# Fitting a minibinder to the helical surface of ESAT-6

A long, largely nonpolar protein surface poses a problem of shape. Hydrocarbon side chains have no directional hydrogen bonds to offer, so a partner must cover them closely while accommodating the polar groups nearby. Such a surface, built mainly from leucine, isoleucine and alanine around an aromatic ring, was the site studied here. It belonged to the type VII secretion system (Wss) protein ESAT-6 from Actinokineospora. Every structure and binding outcome described below was computed, not measured.

Target sequence: MSIQEEAQRLNGVADRVPVNATQQFLSELGNIGAEVSSILGSTSTSGNITNLLHQAESHAEALNQALQQARQAIQDAAQHHLTG

Starting binder sequence: SDEILLLILLLLALLPFLEEFAKNPAARSPVEGISSNISQAMKQLASFIEDDDELEAASSAAESAKKKFSGDESGEAIEEFDQSIEDLRRRRRR

Predicted structure:
Amino acid sequence: MSIQEEAQRLNGVADRVPVNATQQFLSELGNIGAEVSSILGSTSTSGNITNLLHQAESHAEALNQALQQARQAIQDAAQHHLTG
Amino acid sequence: SDEILLLILLLLALLPFLEEFAKNPAARSPVEGISSNISQAMKQLASFIEDDDELEAASSAAESAKKKFSGDESGEAIEEFDQSIEDLRRRRRR
Repeated sequence: MSIQEEAQRLNGVADRVPVNATQQFLSELGNIGAEVSSILGSTSTSGNITNLLHQAESHAEALNQALQQARQAIQDAAQHHLTG
Repeated sequence: SDEILLLILLLLALLPFLEEFAKNPAARSPVEGISSNISQAMKQLASFIEDDDELEAASSAAESAKKKFSGDESGEAIEEFDQSIEDLRRRRRR
């Protein structure tokens, strides 16, 4: 396997890191949080649920950043093969 | 109610996707936070369900979601939620 083929395989792996799926997950989680507020109204219990979902959204943003960093690290490894 | 059960089912449908995200080791901490927060939210949503048949439907959906994904992270969150349903059902029978 050539150095060029190895770099292309690493870039293929980077493309499979699910960065777009985490953005869609974040969007769906936000939609569900809005539905909770709509169905349950403004109570202390619905406030607890929406706070939990807002915390989950914060973690989903961190997840997206972690996956973008992982994708970049794989791309950097591919570039290192090309430049040695 | 139908609406509350639907919200639980939507959240359950999100949890198995976390196993795909957790394949990257850097994602494990955020995935743990997401799964914990979603499990707690589903537990509190379930407290609004009065109908025992709807609670059983939520438990059945949790078991189905667990079978789709064998990962530890979403599996533990789903199991904790399923256990909380059984605890709620026991308290109401007593």

The 94-residue binder met the target with two helices. Helix 1 ran from the target's L40 and I39, past I32 and F25, to P18. Helix 2 returned along the target's L63, H59, A56, L52 and I49. Each mutant was made from the best design so far and compared with it.

## Mutant 1: I34N and N37V

I34N with N37V was predicted to impair binding severely. In helix 2, the binder's I34 had rested against the target's F25, H59 and A60, while its N37 had touched A56 and hydrogen-bonded to Q55. The mutant could not be placed reliably on the target. An amide probably suited the nonpolar setting of position 34 poorly, and valine could not supply the side-chain hydrogen bond, but the two effects were not separated. The starting design was retained.

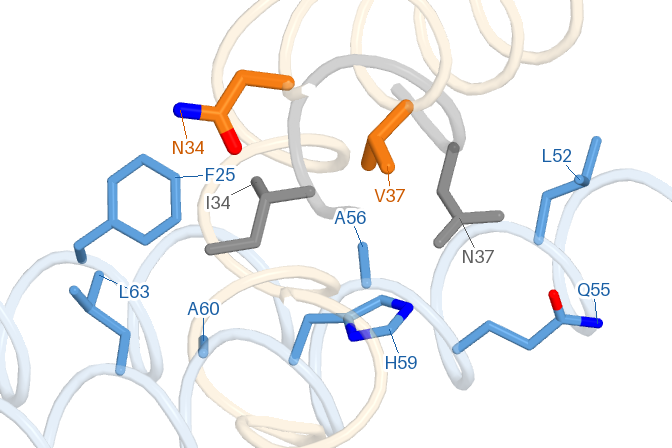
I34N and N37V, laid onto the earlier design's pose near the target's F25, Q55, A56 and H59, with old side chains gray, new ones orange and target residues blue. Dashes in these pictures mark polar contacts in a single prediction; a bond that most other predictions lack is treated as absent in the text.

## Mutant 2: L18N and N37D

Predicted binding was greatly reduced by L18N and N37D, and the pair was discarded. The binder's L18, in helix 1, had touched the target's F25. The changes offered that ring a polar amide and put a negative charge beside the target's Q55 and A56. Either group could be costly to strip of water, although no dependable bound structure emerged to test that idea.

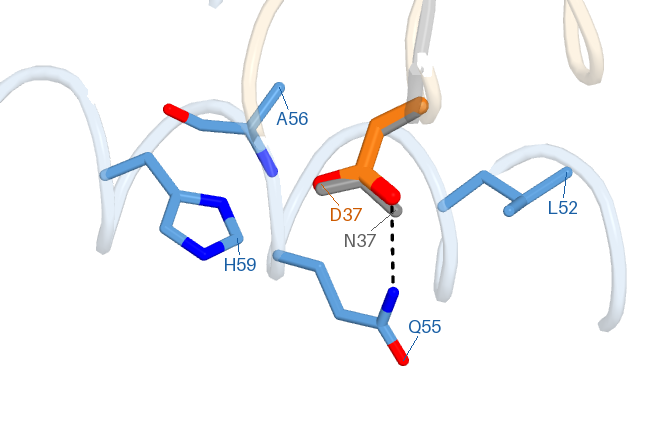
N37D beside the target's L52, Q55, A56 and H59.

## Mutant 3: L7F, L14A, A27I and P30V

The combination of L7F, L14A, A27I and P30V came out far behind in the prediction and was dropped. The binder's L7 had met the target's E35, V36 and I39, and its L14 had covered F25, L29 and I32. Binder residues A27 and P30 lay near the target's L63. The binding mode became uncertain, so lost bulk at position 14 could not be distinguished from crowding elsewhere.

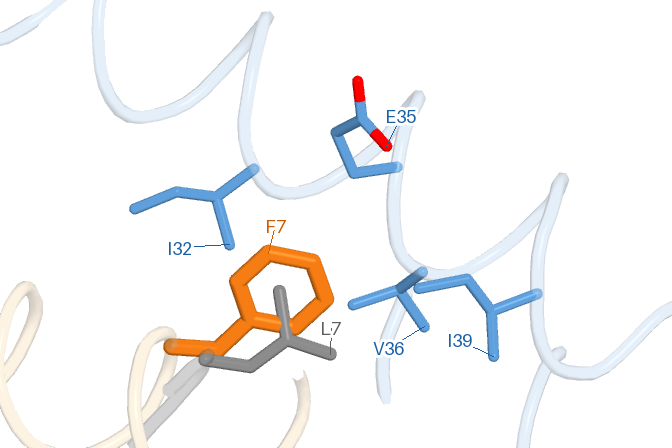
L7F among the target's I32, E35, V36 and I39.

## Mutant 4: I4H, L7I, L14Q and A26S

Together, I4H, L7I, L14Q and A26S reduced predicted binding. The binder's H4 still reached the target's L40, and S26 only grazed A66, much as before. Its I7, however, retained only the target's V36, and its Q14 kept F25 and I32 but exchanged L29 for E28. The binder's A41 and F48 also lost the target's L53 and L40, respectively. Poorer nonpolar coverage was a plausible cause, and the changes were not kept.

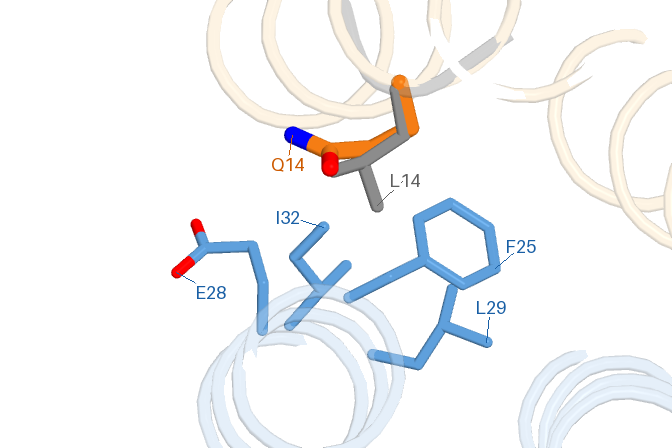
L14Q near the target's F25, E28, L29 and I32.

## Mutant 5: A27L

On its own, A27L was predicted to destabilize the complex. The binder's small alanine had only brushed the target's L63 and L67, whereas leucine made firm contact with L63. Nearby, the binder's F21 moved from the target's A21 and F25 toward L67, and its N24 lost L67. The larger side chain apparently gained its contact at its neighbours' expense, so alanine stayed.

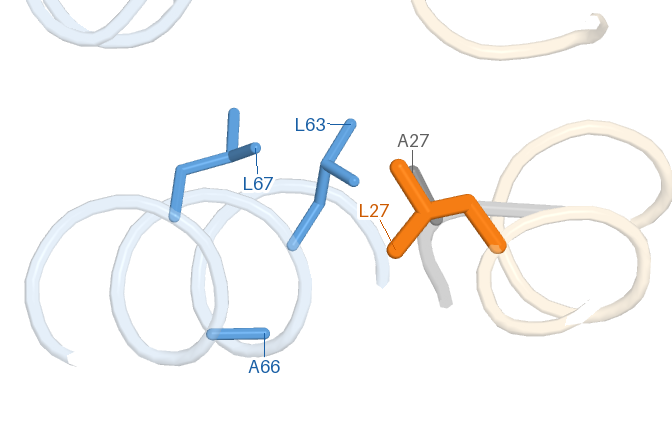
A27L beside the target's L63, A66 and L67.

## Mutant 6: L10A and L14F

A large drop in predicted binding followed L10A and L14F, and neither was adopted. Both binder leucines had covered the target's I32, with L14 also reaching F25 and L29. No trustworthy arrangement was found for the mutant. Alanine may have left a gap that a rigid ring one turn away could not fill.

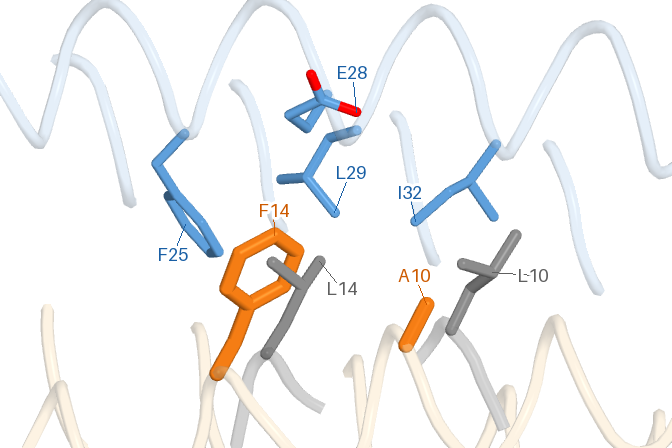
L14F and L10A facing the target's F25, E28, L29 and I32.

## Mutant 7: L7I

With L7I, predicted binding was essentially unchanged. The binder's isoleucine touched the target's E35, V36 and I39, just as leucine had, so the position seemed to accept either isomer. This also suggested that L7I alone did not explain mutant 4. The starting design remained the best design so far.

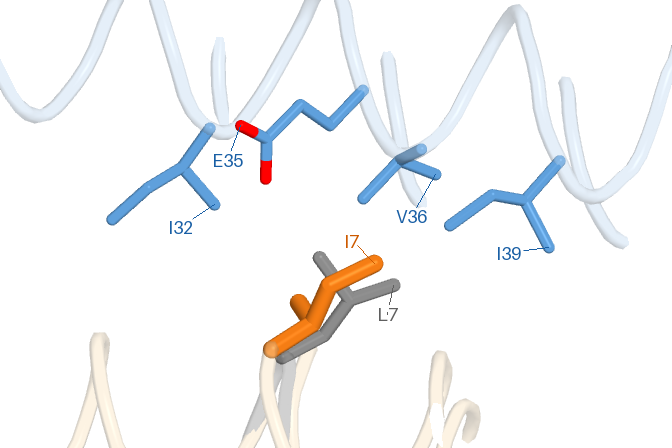
L7I against the target's E35, V36 and I39.

## Mutant 8: E3A, P30A, I34V and I38L

E3A, P30A, I34V and I38L jointly impaired predicted binding by a wide margin and were set aside. The first three trimmed binder side chains that had touched the target's I39, L63 and F25, respectively. The fourth reshaped one lying loosely near F25, L29 and A56. Several small losses may have added up, but the modelled complex was too uncertain to show which mattered.

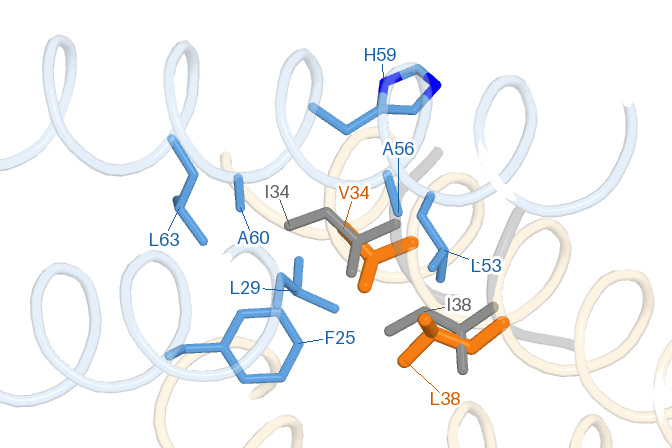
I34V and I38L near the target's F25, L29, A56 and H59.

## Mutant 9: E19D

E19D improved predicted binding and gave a new best design so far. Neither glutamate nor the shorter aspartate at this helix 1 position touched the target consistently. Elsewhere, the binder's F17 gained the target's A21 and Q24, and its I38 closed against F25. The benefit was presumably indirect, though the contacts did not reveal how it arose.

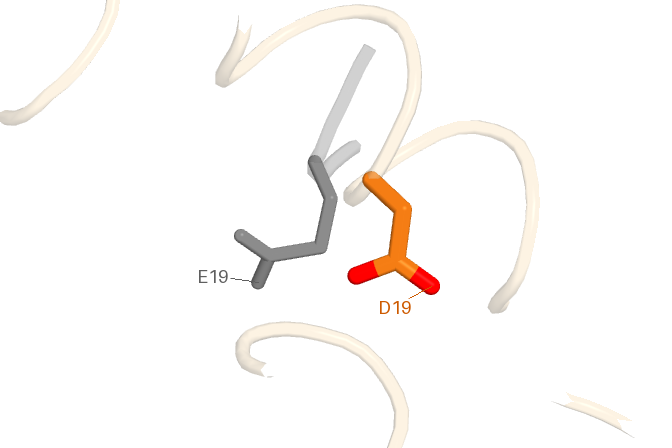
E19D, with no target residue close enough to be drawn.

## Mutant 10: I38L and F48L

The pair I38L and F48L came out ahead in the prediction, and both were carried forward with E19D. In helix 2, the binder's L38 still met the target's F25, and its L48 still met L40 and T45, while its A41 lost L53. Both positions stayed nonpolar, and leucine may simply have fitted more comfortably. The contacts neither explained the gain nor assigned it to one change.

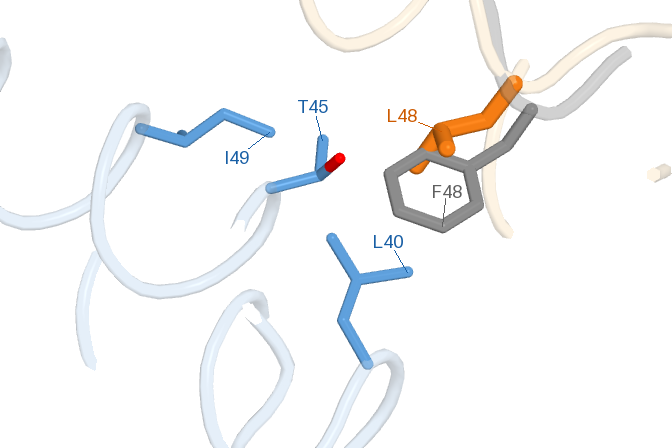
F48L beside the target's L40, T45 and I49.

## Mutant 11: E3S and A41G

E3S and A41G were predicted to destabilize the complex greatly and were rejected. The binder's E3 had lain against the target's I39, and its A41 against L52. The mutant had no well-defined position on the target. Both changes removed contacting carbon atoms, and glycine, which favors flexibility, may also have loosened helix 2.

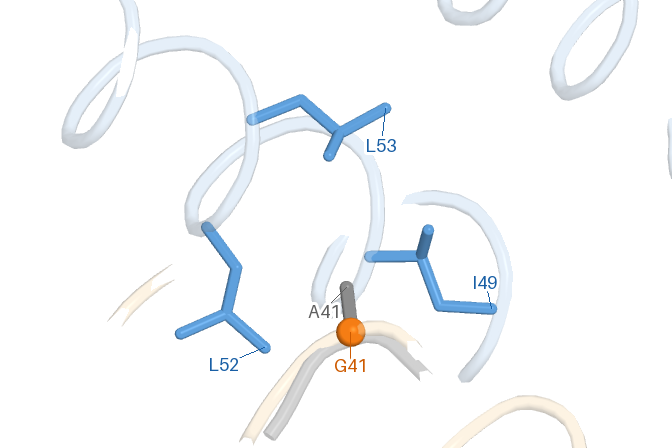
A41G, laid onto the earlier design's pose near the target's I49, L52 and L53.

## Mutant 12: F21V

Predicted binding was reduced by F21V. At the end of helix 1, the binder's phenylalanine had spanned the target's A21, T22, F25 and L63, whereas valine reached only P18 and L63. The binder's F17 also lost the target's Q24, and its E20 lost P18. In this setting, the smaller side chain apparently left part of the patch uncovered. Mutant 10 remained the best design so far.

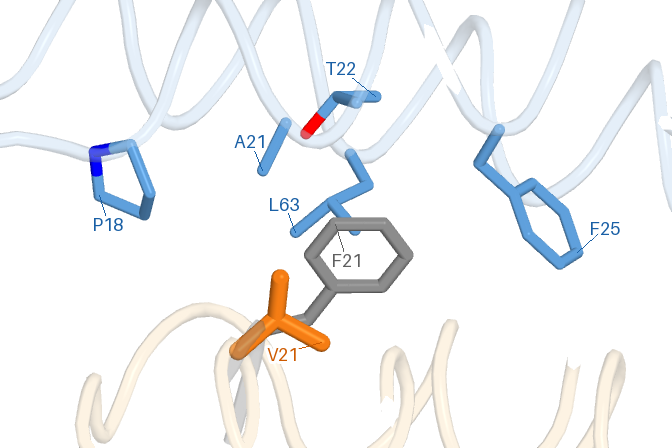
F21V among the target's P18, A21, T22, F25 and L63.

## Mutant 13: L11Y and N24L

L11Y with N24L fell far behind in the prediction and went no further. In the binder's loop, L24 kept the target's L67 and added V17, but in helix 1, Y11 scarcely reached the I32 that leucine had covered. The binder's L14 lost the target's L29, its P30 lost H59, and its N37 no longer hydrogen-bonded to Q55. The bulky tyrosine may have disturbed the seating of both helices, although it was not tested alone.

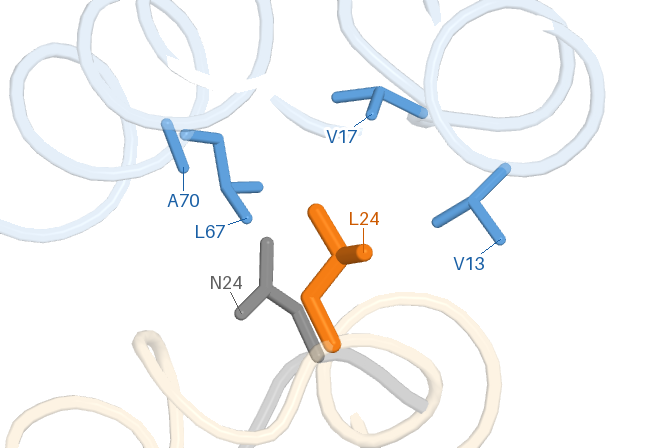
N24L near the target's V13, V17, L67 and A70.

## Mutant 14: F21V and L48M

Combining F21V with L48M was predicted to impair binding heavily, so mutant 10 still stood. The binder's M48 preserved the contacts with the target's L40 and T45, but its V21 touched only L63. The binder's E20 and P30 lost the target's P18 and H59, and its N37 lost a hydrogen bond to the backbone of A56. Flexible methionine evidently did not compensate for the missing ring.

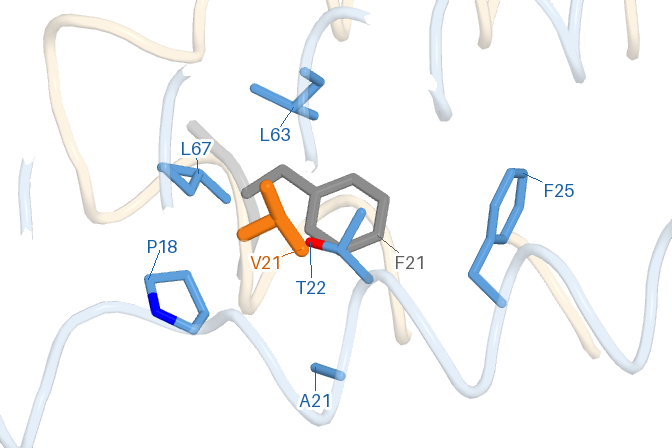
F21V near the target's P18, F25, L63 and L67.

## Mutant 15: L9K, F21V, G33A and N37L

Predicted binding was improved by L9K, F21V, G33A and N37L, and all four entered the best design so far. Binder position 9 had no steady target contact before or after. The new methyl group of the binder's A33 met the target's H59, and its L37 lay against Q55 and A56 without asparagine's hydrogen bonds. Its V21 now faced the target's P18, A21 and T22.

The neighbours shifted too. The binder's L18 regained the target's F25, its E20 moved from P18 to A21, its N24 moved from L67 to P18, and its F17 lost A21. Because F21V alone had been unfavorable, the accompanying changes probably offset or accommodated it. Alanine and leucine both favor helices and might have steadied helix 2, but no single change could be credited.

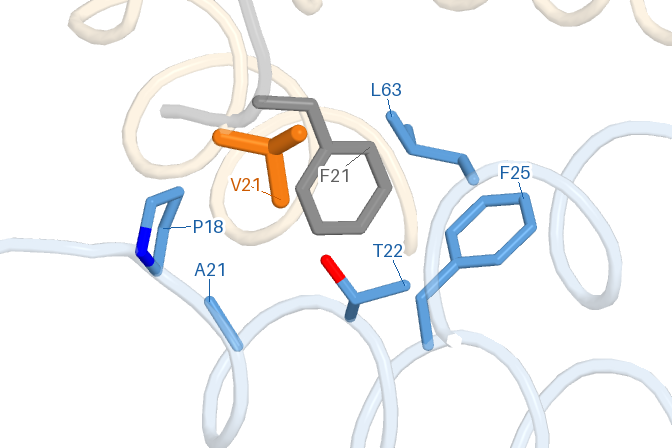
F21V beside the target's P18, A21, T22 and F25.

## Mutant 16: D87R

D87R left predicted binding about the same. This binder position lay in helix 4, and neither side chain made lasting contact with the target, which probably explained why reversing the charge mattered little. Aspartate was retained.

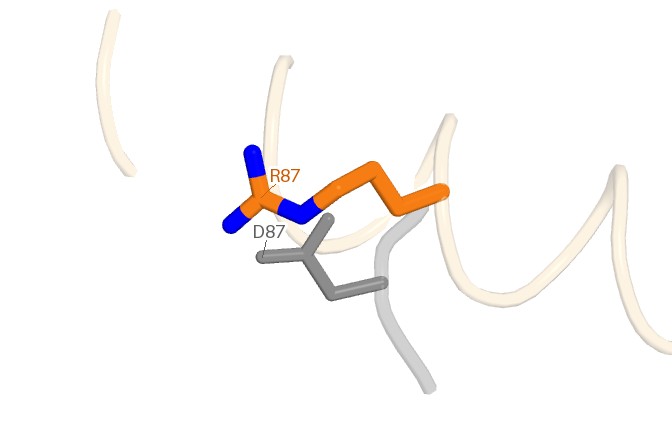
D87R, with no target residue near enough to be shown.

## Mutant 17: Q40K and Q44Y

Q40K and Q44Y came out behind in the prediction and were not carried forward. The binder's K40 touched the target's L52, as glutamine had, while its Y44 kept I49 and added N48 and L52. The contacts therefore did not account for the loss. Partly burying a charge or a hydroxyl group may have cost more than the extra coverage returned.

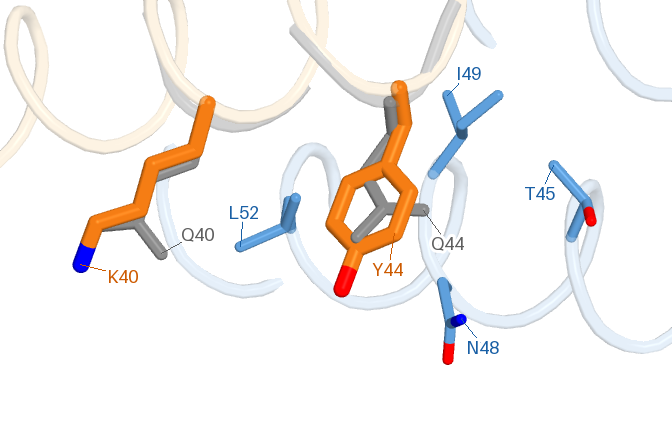
Q44Y and Q40K near the target's T45, N48, I49 and L52.

## Mutant 18: L18R, A27Y, L37S and L38F

The set L18R, A27Y, L37S and L38F sharply reduced predicted binding and was discarded. The binder's R18 left the target's F25, and its S37 kept A56 but lost Q55. The new rings reached further, Y27 adding the target's L67 and F38 adding L29 and A56, and the binder's L11 gained L53. However, its F17 lost the target's Q24, and its V21 lost A21 and T22. As with A27L, added bulk coincided with lost contacts at the end of helix 1, though here any of the changes could have contributed.

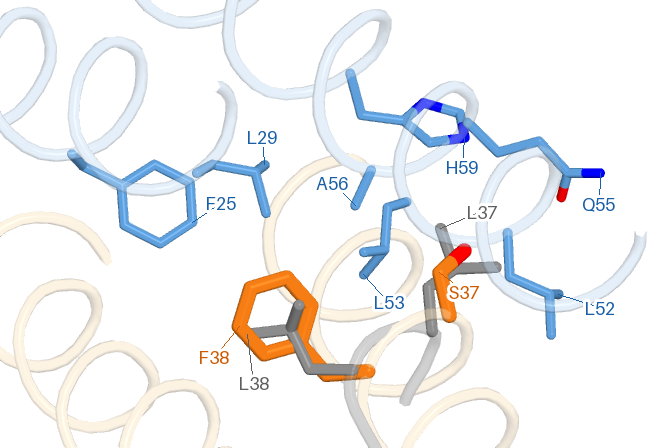
L38F and L37S near the target's F25, L29, Q55 and A56.

## The resulting design

Mutant 15 was the best design overall, carrying L9K, E19D, F21V, G33A, N37L, I38L and F48L. It came out far ahead of the starting design in the prediction, and its interface was modelled with confidence.

Final binder sequence: SDEILLLIKLLLALLPFLDEVAKNPAARSPVEAISSLLSQAMKQLASLIEDDDELEAASSAAESAKKKFSGDESGEAIEEFDQSIEDLRRRRRR

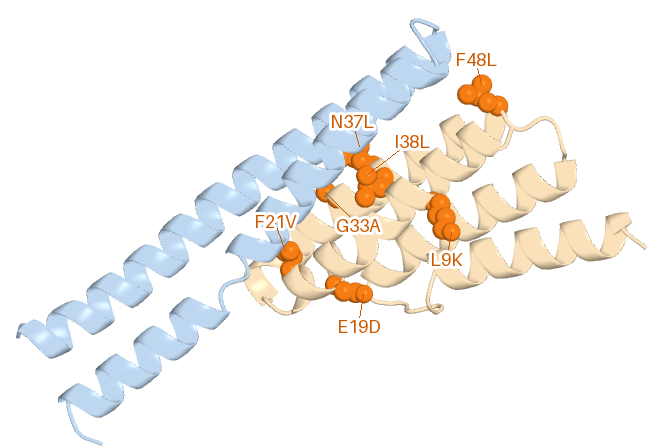
The whole final complex, with the target pale blue, the binder pale orange and side chains that differ from the start shown as orange spheres.

## What this target wants from a binder

The predictions favored continuous nonpolar coverage by side chains of moderate size. The target's F25 was central, surrounded by the binder's L14, F17, L18, I34 and L38. The binder's L10, L11 and L14 covered the target's I32, and either leucine or isoleucine at binder position 7 served V36 and I39.

Along helix 2, the favored design put alanine at positions 27, 33 and 41, against the target's L63, H59 and L52. It had leucine at 37 against the target's Q55 and A56, at 45 against I49, and at 48 against L40 and T45. Hydrogen bonding from binder position 37 was dispensable in that combination. Valine at binder position 21 came out ahead only alongside L9K, G33A and N37L, and phenylalanine was favored without them.

The predictions disfavored enlarging the binder's A27. They also disfavored mutants with polar groups at binder positions 14, 18 or 34, aromatic rings at 7, 11, 14 or 44, or glycine at 41, although these were tested only in combination. Extra contacts did not ensure better predicted binding, and what happened to the neighbouring residues was often more informative than the changed residue itself.